The target is a peptidase C51 domain-containing protein from Verrucomicrobiota.

Target sequence: MMANSALINQSPAKLTPTPIEIAARYIGARESSRNQGPEIALFWNDTIYPQGAENREPWCAAFVCHCLAEAARQGWRPRVKALPREAAVRYFLDWCRGRYGVEVWANDGRRLPQPGDIAVFLPRLSHIGFVERVAGRTLHTIEGNTDDGGSREGDGVHRRQRALSFPGWFVRFLSFA

Starting binder sequence: MFFSERTILEFLEAWERLERIAEESTDPEERAAAREMMRELEGYEDAAEQLAVFERARRYFGR

Modelled complex:
């Protein structure tokens, strides 16, 4: 894995990264071919579908699963008793609904997301990513299996800008400390 | 523009019906049509565009 120079230069206070901090380390990761690559294959290991890269499956939810699991391995302490391992976006959303320590809400404009929340783009798009920030009516995200704009097929981990109203749902994993 | 929670749930249910047809129908024409309609929904931000696809799905599948 290529070293992220920003992580190398940061203070040691980040020994317990959050899931979005893990996601940010992967910005710039790219497929070596359609829906494949050494980093993409790694993401599938944190799902119940380890053959996903071999089968060239879309990997946006596998990326989110990996970032949650890797943060937990590095000391992030979620309140939920287990983490989702569903690499299908709808099943990821269904897994999260009703679980202690996981908040899920419809994006009807009444509750804005915060950095570290997960945007689930259903029903408009079977896609998922991390919320980095809200700026006015723009949602800034970190997403796997996407590009930096315009394409129907993703090629890596990128920051994106989306209309704030575009995702159907937000998910928040509550954590200790 | 934000949708109400009711509209979001209705669209999610409609998406789920398309997904089920695409995965489970024994008719390959139905599977292909459902997949195409799901691809059309990608990138739409407008409720009118999404409703038009869901209305076409209802007519096509009779369901």
């Amino acid at each position: 894995m290529m070293a992220n120079s920003a992580l190398i230069n940061q203070s040691p206070a980040k020994l317990t990264p959050t899931p979005i901090e893990i996601a940010a380390r992967y910005i710039g990761a790219r497929e070596s071919s359609r829906n494949q690559g050494p980093e993409i294959a790694l993401f599938w290991n944190d799902t119940i579908y380890p053959q996903g890269a071999e089968n060239r499956e879309p990997w946006c939810a596998a990326f989110v699963c990996h970032c949650l699991a890797e943060a937990a391995r590095q000391g992030w302490r979620p309140r939920v008793k287990a983490l989702p391992r569903e690499a299908a976006v709808r099943y990821f959303l269904d897994w999260c609904r009703g679980r202690y320590g996981v908040e899920v809400w419809a994006n009807d404009g009444r509750r804005l997301p915060q950095p570290g929340d997960i945007a689930v783009f259903l029903p408009r798009l079977s896609h998922i990513g991390f919320v980095e920030r809200v700026a006015g009516r723009t949602l800034h995200t970190i997403e796997g299996n996407t590009d930096d704009g315009g394409s129907r097929e993703g090629d890596g981990v990128h920051r994106r800008q989306r209309a704030l109203s575009f995702p159907g749902w937000f998910v928040r994993f509550l954590s200790f400390a | 523009m934000f949708f109400s929670e009711r509209t979001i749930l209705e669209f999610l249910e409609a998406w789920e019906r398309l997904e089920r047809i695409a995965e489970e129908s024994t008719d390959p024409e139905e599977r292909a049509a459902a997949r195409e309609m799901m691809r059309e929904l990608e990138g739409y931000e407008d409720a009118a565009e999404q409703l038009a696809v869901f209305e076409r799905a209802r007519r096509y599948f009779g369901r």

All structures and binding outcomes here are computational predictions, and none comes from an assay.

## Candidate 1

With p.Glu19Trp and p.Tyr44Glu, the binder is predicted to bind more strongly than the starting design. In its first helix, Glu19 lies against target Arg90 and forms a salt bridge with it. Trp19 keeps the packing and also reaches target Tyr91, while binder Glu16 takes over the salt bridge. A broad indole ring plausibly suits both the flat guanidinium group and the neighboring aromatic ring.

In a binder loop, Tyr44 only grazes target Arg124 and Phe166, whereas Glu44 makes a backbone hydrogen bond to Arg124. The mutations arrive together, so neither gets sole credit. Both carry forward into the reference, the best design so far.

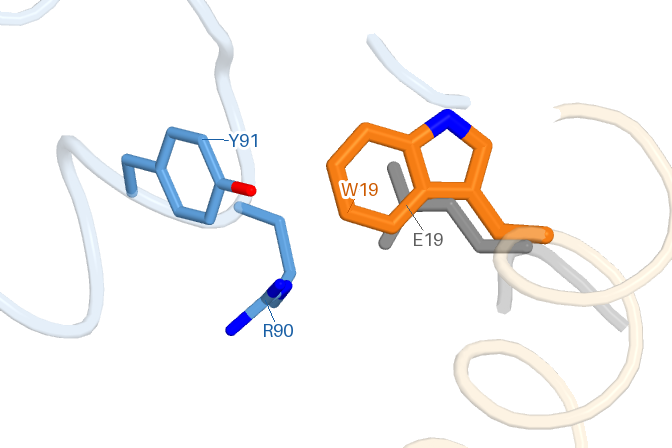
The p.Glu19Trp site with target Arg90 and Tyr91, showing the old side chain in gray, the new one in orange and target residues in blue. Dashes in these pictures mark polar contacts in a single prediction; the text follows the consensus of the predictions, so the two can differ.

## Candidate 2

Here the model carries p.Leu41Ala and p.Glu44Asp, which together appear to leave binding unaffected. Leu41, in the binder's second helix, only skims target Arg124, as does alanine. Asp44 loses the hydrogen bond and just brushes target Arg124 and Phe166. That bond may be worth little, unless the two mutations offset each other. The reference stays.

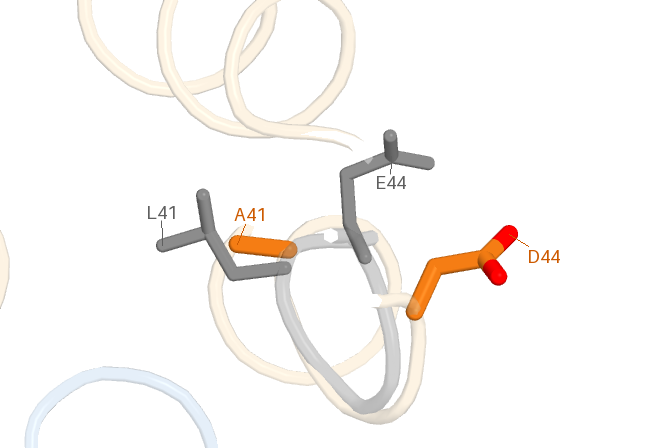
The p.Leu41Ala and p.Glu44Asp sites, with no target residue near enough to draw.

## Candidate 3

The mutation p.Leu12Val makes the binder a far worse one by prediction. Leu12 extends from the first helix onto target Leu122 and Trp169, and with valine the model finds no reliable binding arrangement. Valine is shorter and branches close to the backbone, so it probably underfills this hydrophobic patch and fits the helix less well. Leucine stays.

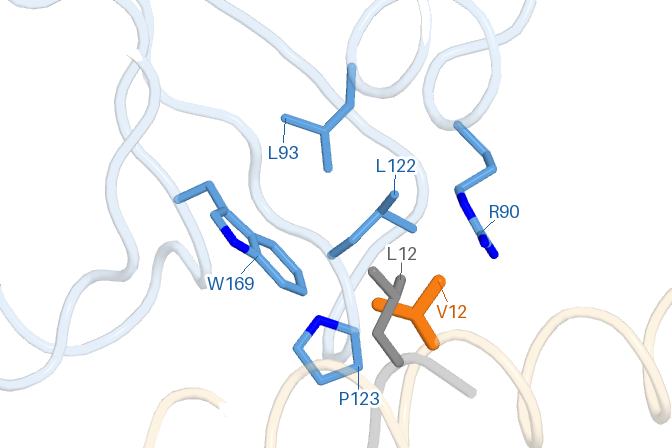
The p.Leu12Val site with target Arg90, Leu93, Leu122, Pro123 and Trp169.

## Candidate 4

The p.Phe2His variant is expected to bind far less strongly than the reference. Phe2, in the binder's N-terminal loop, nestles among target Asn107, Asp108, Gly109, Leu164 and Ser165. With histidine, the complex cannot be modeled convincingly. Although several of those neighbors are polar, the site seems to need a nonpolar face, which the smaller, more polar imidazole supplies poorly. Phenylalanine stays.

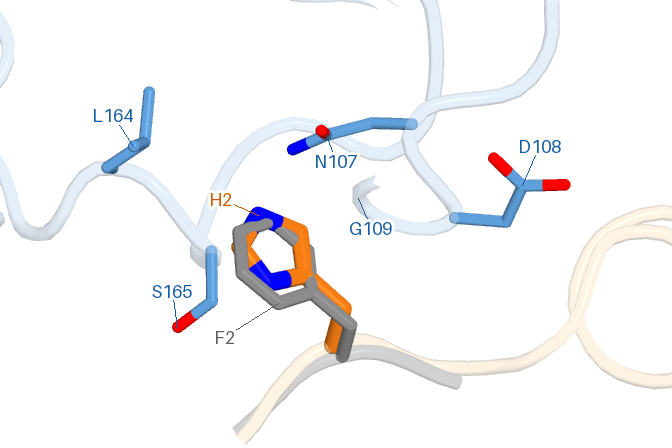
The p.Phe2His site with target Asn107, Asp108, Gly109, Leu164 and Ser165.

## Candidate 5

Modeling p.Leu41Val suggests no real change in binding. Binder Leu41 makes glancing contact with target Arg124, and valine brushes both Arg124 and Pro123. Neither side chain packs firmly, which fits a position on the rim of the interface. The reference is unchanged.

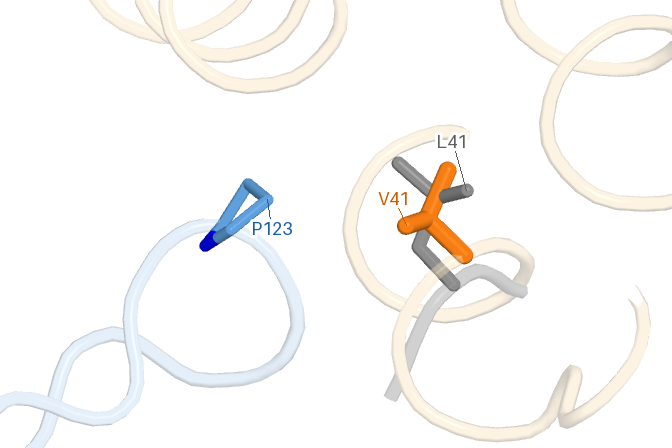
The p.Leu41Val site with target Pro123.

## Candidate 6

With p.Glu16Lys, the binder is computed to bind no differently. Glu16, in the first helix, packs against target Arg90 and pairs with its charge, but also sits near the like-charged target Asp94. Lysine switches partners and forms a salt bridge with Asp94. Meanwhile, binder Leu12 gains packing on target Leu93, and binder Trp19 loses it on target Tyr91. With both charges available on the target, the gains and losses may cancel. Glutamate stays.

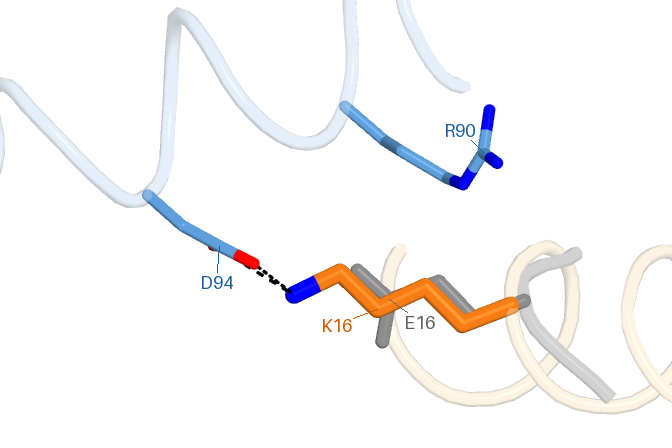
The p.Glu16Lys site with target Arg90 and Asp94.

## Candidate 7

The p.Ser4His variant is predicted to bind much more weakly than the reference. Ser4, in the loop leading into the binder's first helix, has only a faint contact with target Asp108, yet histidine leaves the model without a dependable docked position. That contact does not explain so large a drop. Serine often caps the start of a helix, so the mutation might disturb the binder's local shape, or the ring might simply be too bulky. Serine stays.

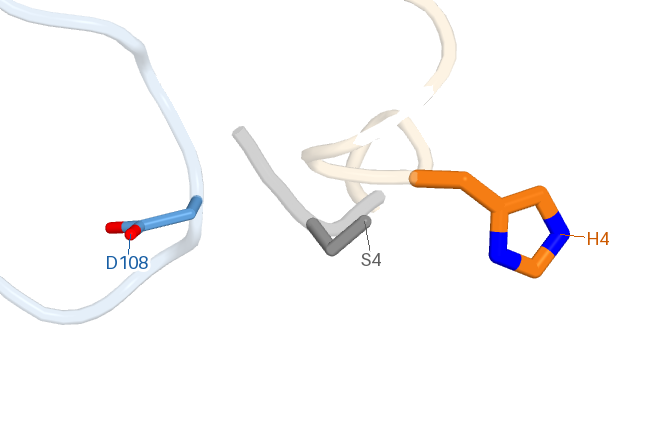
The p.Ser4His site with target Asp108.

## Candidate 8

This model carries p.Glu45Tyr, which appears to impair binding. In the reference, the binder's loop residue Glu45 lightly touches target Arg124, Ala163 and Phe166. Tyrosine keeps only the light touch on Arg124, so its ring adds no real packing. Losing a negative charge near the arginine could contribute, but these weak contacts don't settle the cause. Glutamate stays.

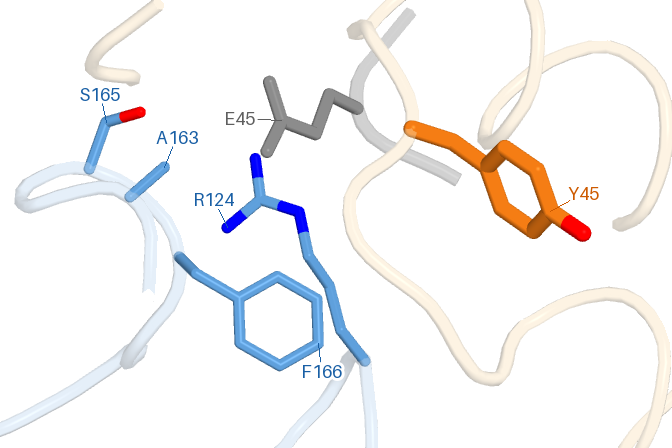
The p.Glu45Tyr site with target Arg124, Ala163, Ser165 and Phe166.

## Candidate 9

Introducing p.Phe2Glu makes predicted binding far worse. The binder loses the ring that sits between the target's Asn107–Gly109 loop and Leu164 and Ser165, and no credible complex emerges. A carboxylate is costly to bury and would lie near target Asp108. Taken with the histidine result, this suggests that the site depends on a large hydrophobic side chain. The reference keeps Phe2.

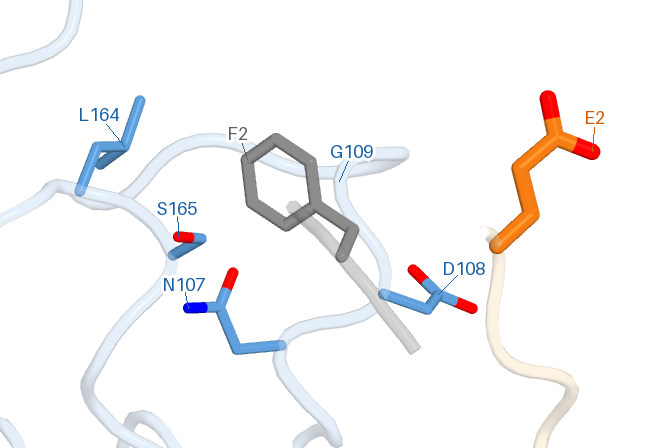
The p.Phe2Glu variant laid onto the earlier design's pose, with target Asn107, Asp108, Gly109, Leu164 and Ser165.

## Candidate 10

In the model, the p.Trp19Phe variant seems to bind less strongly than the reference. Binder Trp19 rests on target Arg90 and Tyr91, while phenylalanine holds no consistent contact with the target. Being aromatic is apparently not enough, and the larger indole probably provides the necessary reach. Tryptophan stays.

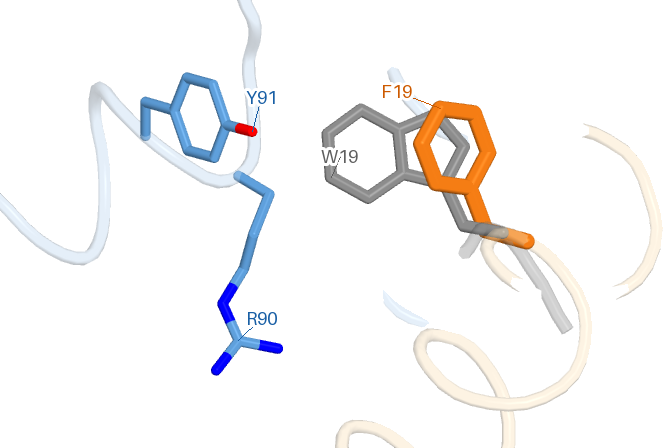
The p.Trp19Phe site with target Arg90 and Tyr91.

## Candidate 11

The mutation modeled here is p.Phe11Arg, and it appears to impair binding severely. Phe11, in the binder's first helix, lies against target Pro123. With arginine, no bound arrangement can be trusted. Proline offers a nonpolar ring and no charge to pair with, and target Arg124 is next in the chain, so a positive side chain is likely a poor match. It is not carried forward.

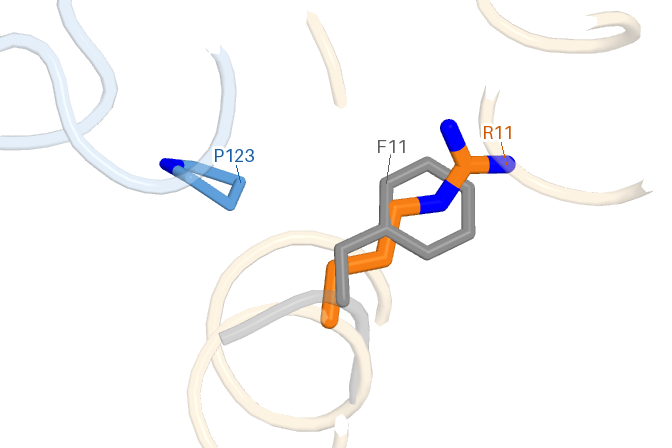
The p.Phe11Arg site with target Pro123.

## Candidate 12

With p.Phe11Leu, the binder is expected to bind neither better nor worse. Leucine packs against target Pro123 just as phenylalanine does. Set beside the arginine result, this suggests that binder position 11 needs hydrophobic bulk but not necessarily an aromatic ring. The reference keeps Phe11.

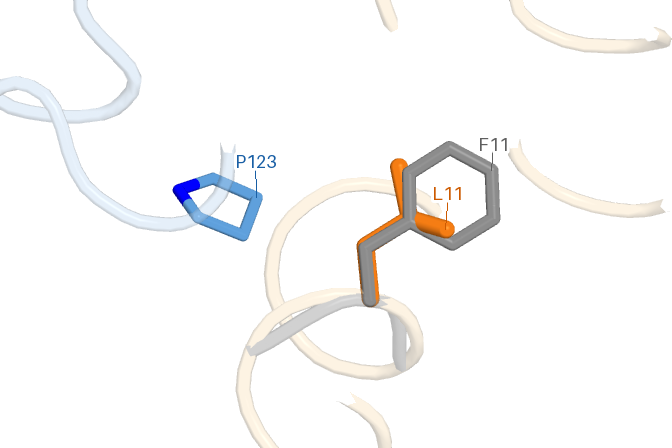
The p.Phe11Leu site with target Pro123.

## Candidate 13

The variant with p.Met1Asp and p.Trp19Ile is predicted to bind far less strongly than the reference. Binder Met1 makes a backbone hydrogen bond to target Ser165, and binder Trp19 covers target Arg90 and Tyr91. With both replaced, the model cannot place the binder with any certainty. Isoleucine probably lacks the reach of tryptophan, as phenylalanine seems to, but the new charge at the N-terminus could also matter. The effects cannot be separated, and neither mutation is kept.

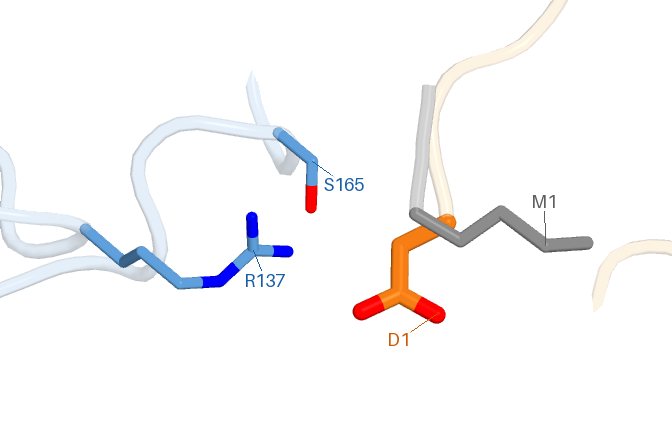
The p.Met1Asp site with target Arg137 and Ser165.

## Candidate 14

Modeled together, p.Glu16Ile and p.Glu44Leu appear to leave binding about where it is. Binder Ile16 still packs against target Arg90, giving up the salt bridge but also removing the like-charge pairing with target Asp94. Binder Leu44 loses the hydrogen bond to target Arg124 and finds no lasting contact, and binder Arg20 now sits near the similarly charged target Arg90. Neither glutamate looks essential, although compensation is possible. The reference stays.

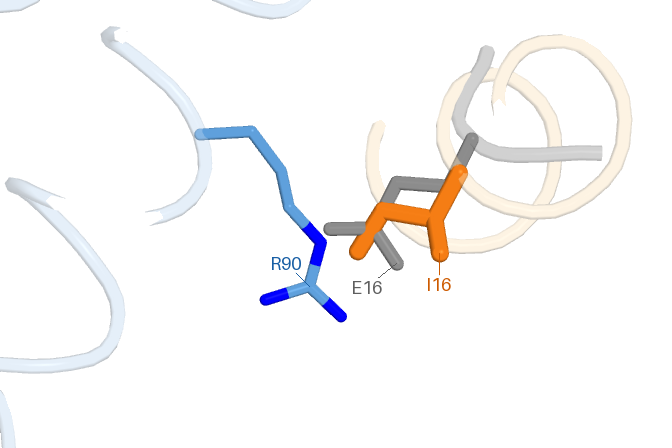
The p.Glu16Ile site with target Arg90.

## Candidate 15

By prediction, p.Gln50Met makes the binder bind better. Gln50, in its third helix, hardly reaches target Arg124, whereas methionine packs against both Pro123 and Arg124. A flexible nonpolar side chain plausibly suits the proline ring and the aliphatic stem of the arginine better than an amide does.

Other contacts shift too. Binder Met1 gains a backbone hydrogen bond to target Arg124, and binder Gly43 bonds to that same residue backbone to backbone. Binder Leu12 picks up target Leu93, while binder Trp15 loses its packing on target Pro123. The benefit may therefore come partly from a better seating of the whole loop. This candidate becomes the reference.

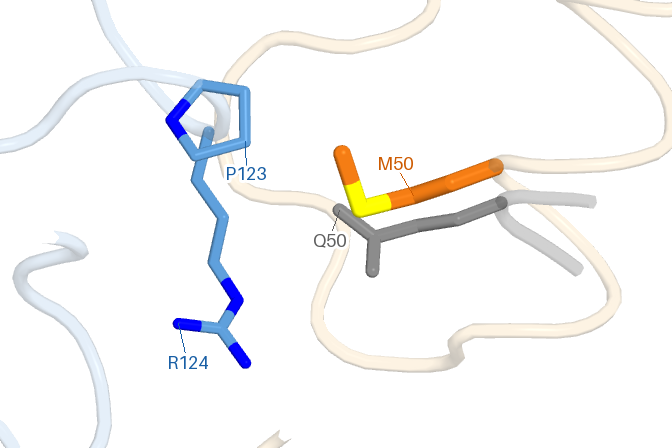
The p.Gln50Met site with target Pro123 and Arg124.

## Candidate 16

Added to the Met50 reference, p.Leu41Val gives a variant that is predicted to bind more strongly. As in candidate 5, binder Leu41 skims target Arg124, and valine skims Pro123 and Arg124, so the contacts do not explain the gain. The same mutation is neutral alongside Gln50. Perhaps the smaller side chain helps only once Met50 occupies the same stretch of target. The mutation is kept.

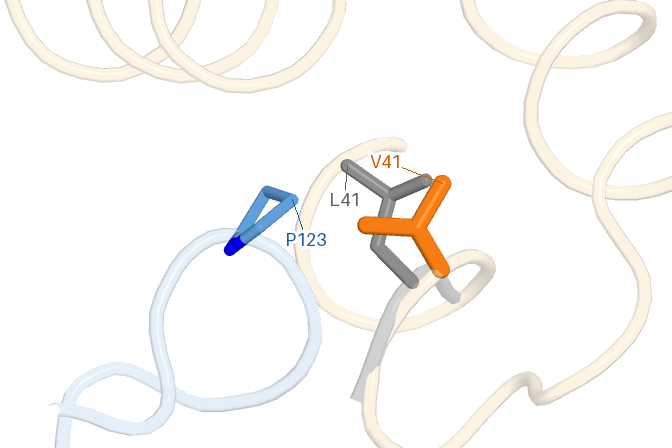
The p.Leu41Val site in the Met50 background, with target Pro123.

## The resulting design

Candidate 16 is the best overall, combining p.Glu19Trp, p.Leu41Val, p.Tyr44Glu and p.Gln50Met. Its predicted binding is far better than that of the starting design, and its interface is modeled with confidence.

Final binder sequence: MFFSERTILEFLEAWERLWRIAEESTDPEERAAAREMMREVEGEEDAAEMLAVFERARRYFGR

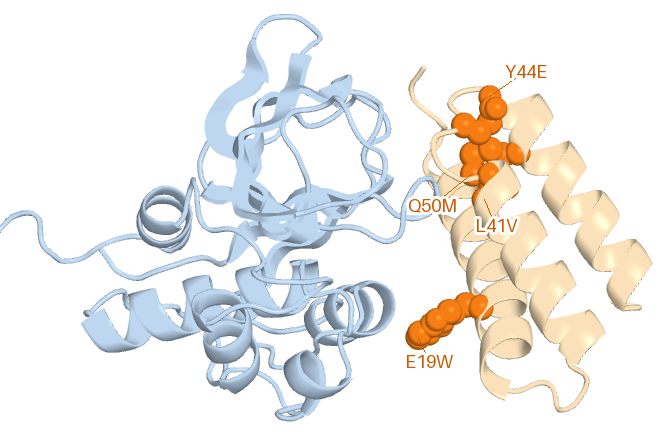
The whole final complex, with the target in pale blue, the binder in pale orange and the side chains that differ from the start as orange spheres.

## What the predictions favor

The predictions favor a hydrophobic binder face built on the N-terminal loop and first helix. Keep Phe2 between the target's Asn107–Gly109 loop and Leu164, and Leu12 against target Leu122 and Trp169. Position 11 takes phenylalanine or leucine against target Pro123. Position 19 does best with tryptophan, which in the final model spans target Ala88, Arg90 and Tyr91. Binder Phe3, Ile8, Leu9 and Trp15 also pack against the target, though no candidate tests them.

At the target's Pro123–Arg124 loop, the models favor methionine at binder position 50, with valine at 41 in that setting. Backbone hydrogen bonds from binder positions 1, 43 and 44 to target Arg124 complete this region. Positions 16 and 44 are comparatively forgiving, with no charge there appearing indispensable.

Avoid polar or charged replacements for binder Phe2, arginine at 11, and smaller side chains in place of Leu12 or Trp19. Keep Ser4 and Glu45 as well, since putting a ring at either lowers predicted binding even though both make only light contact with the target.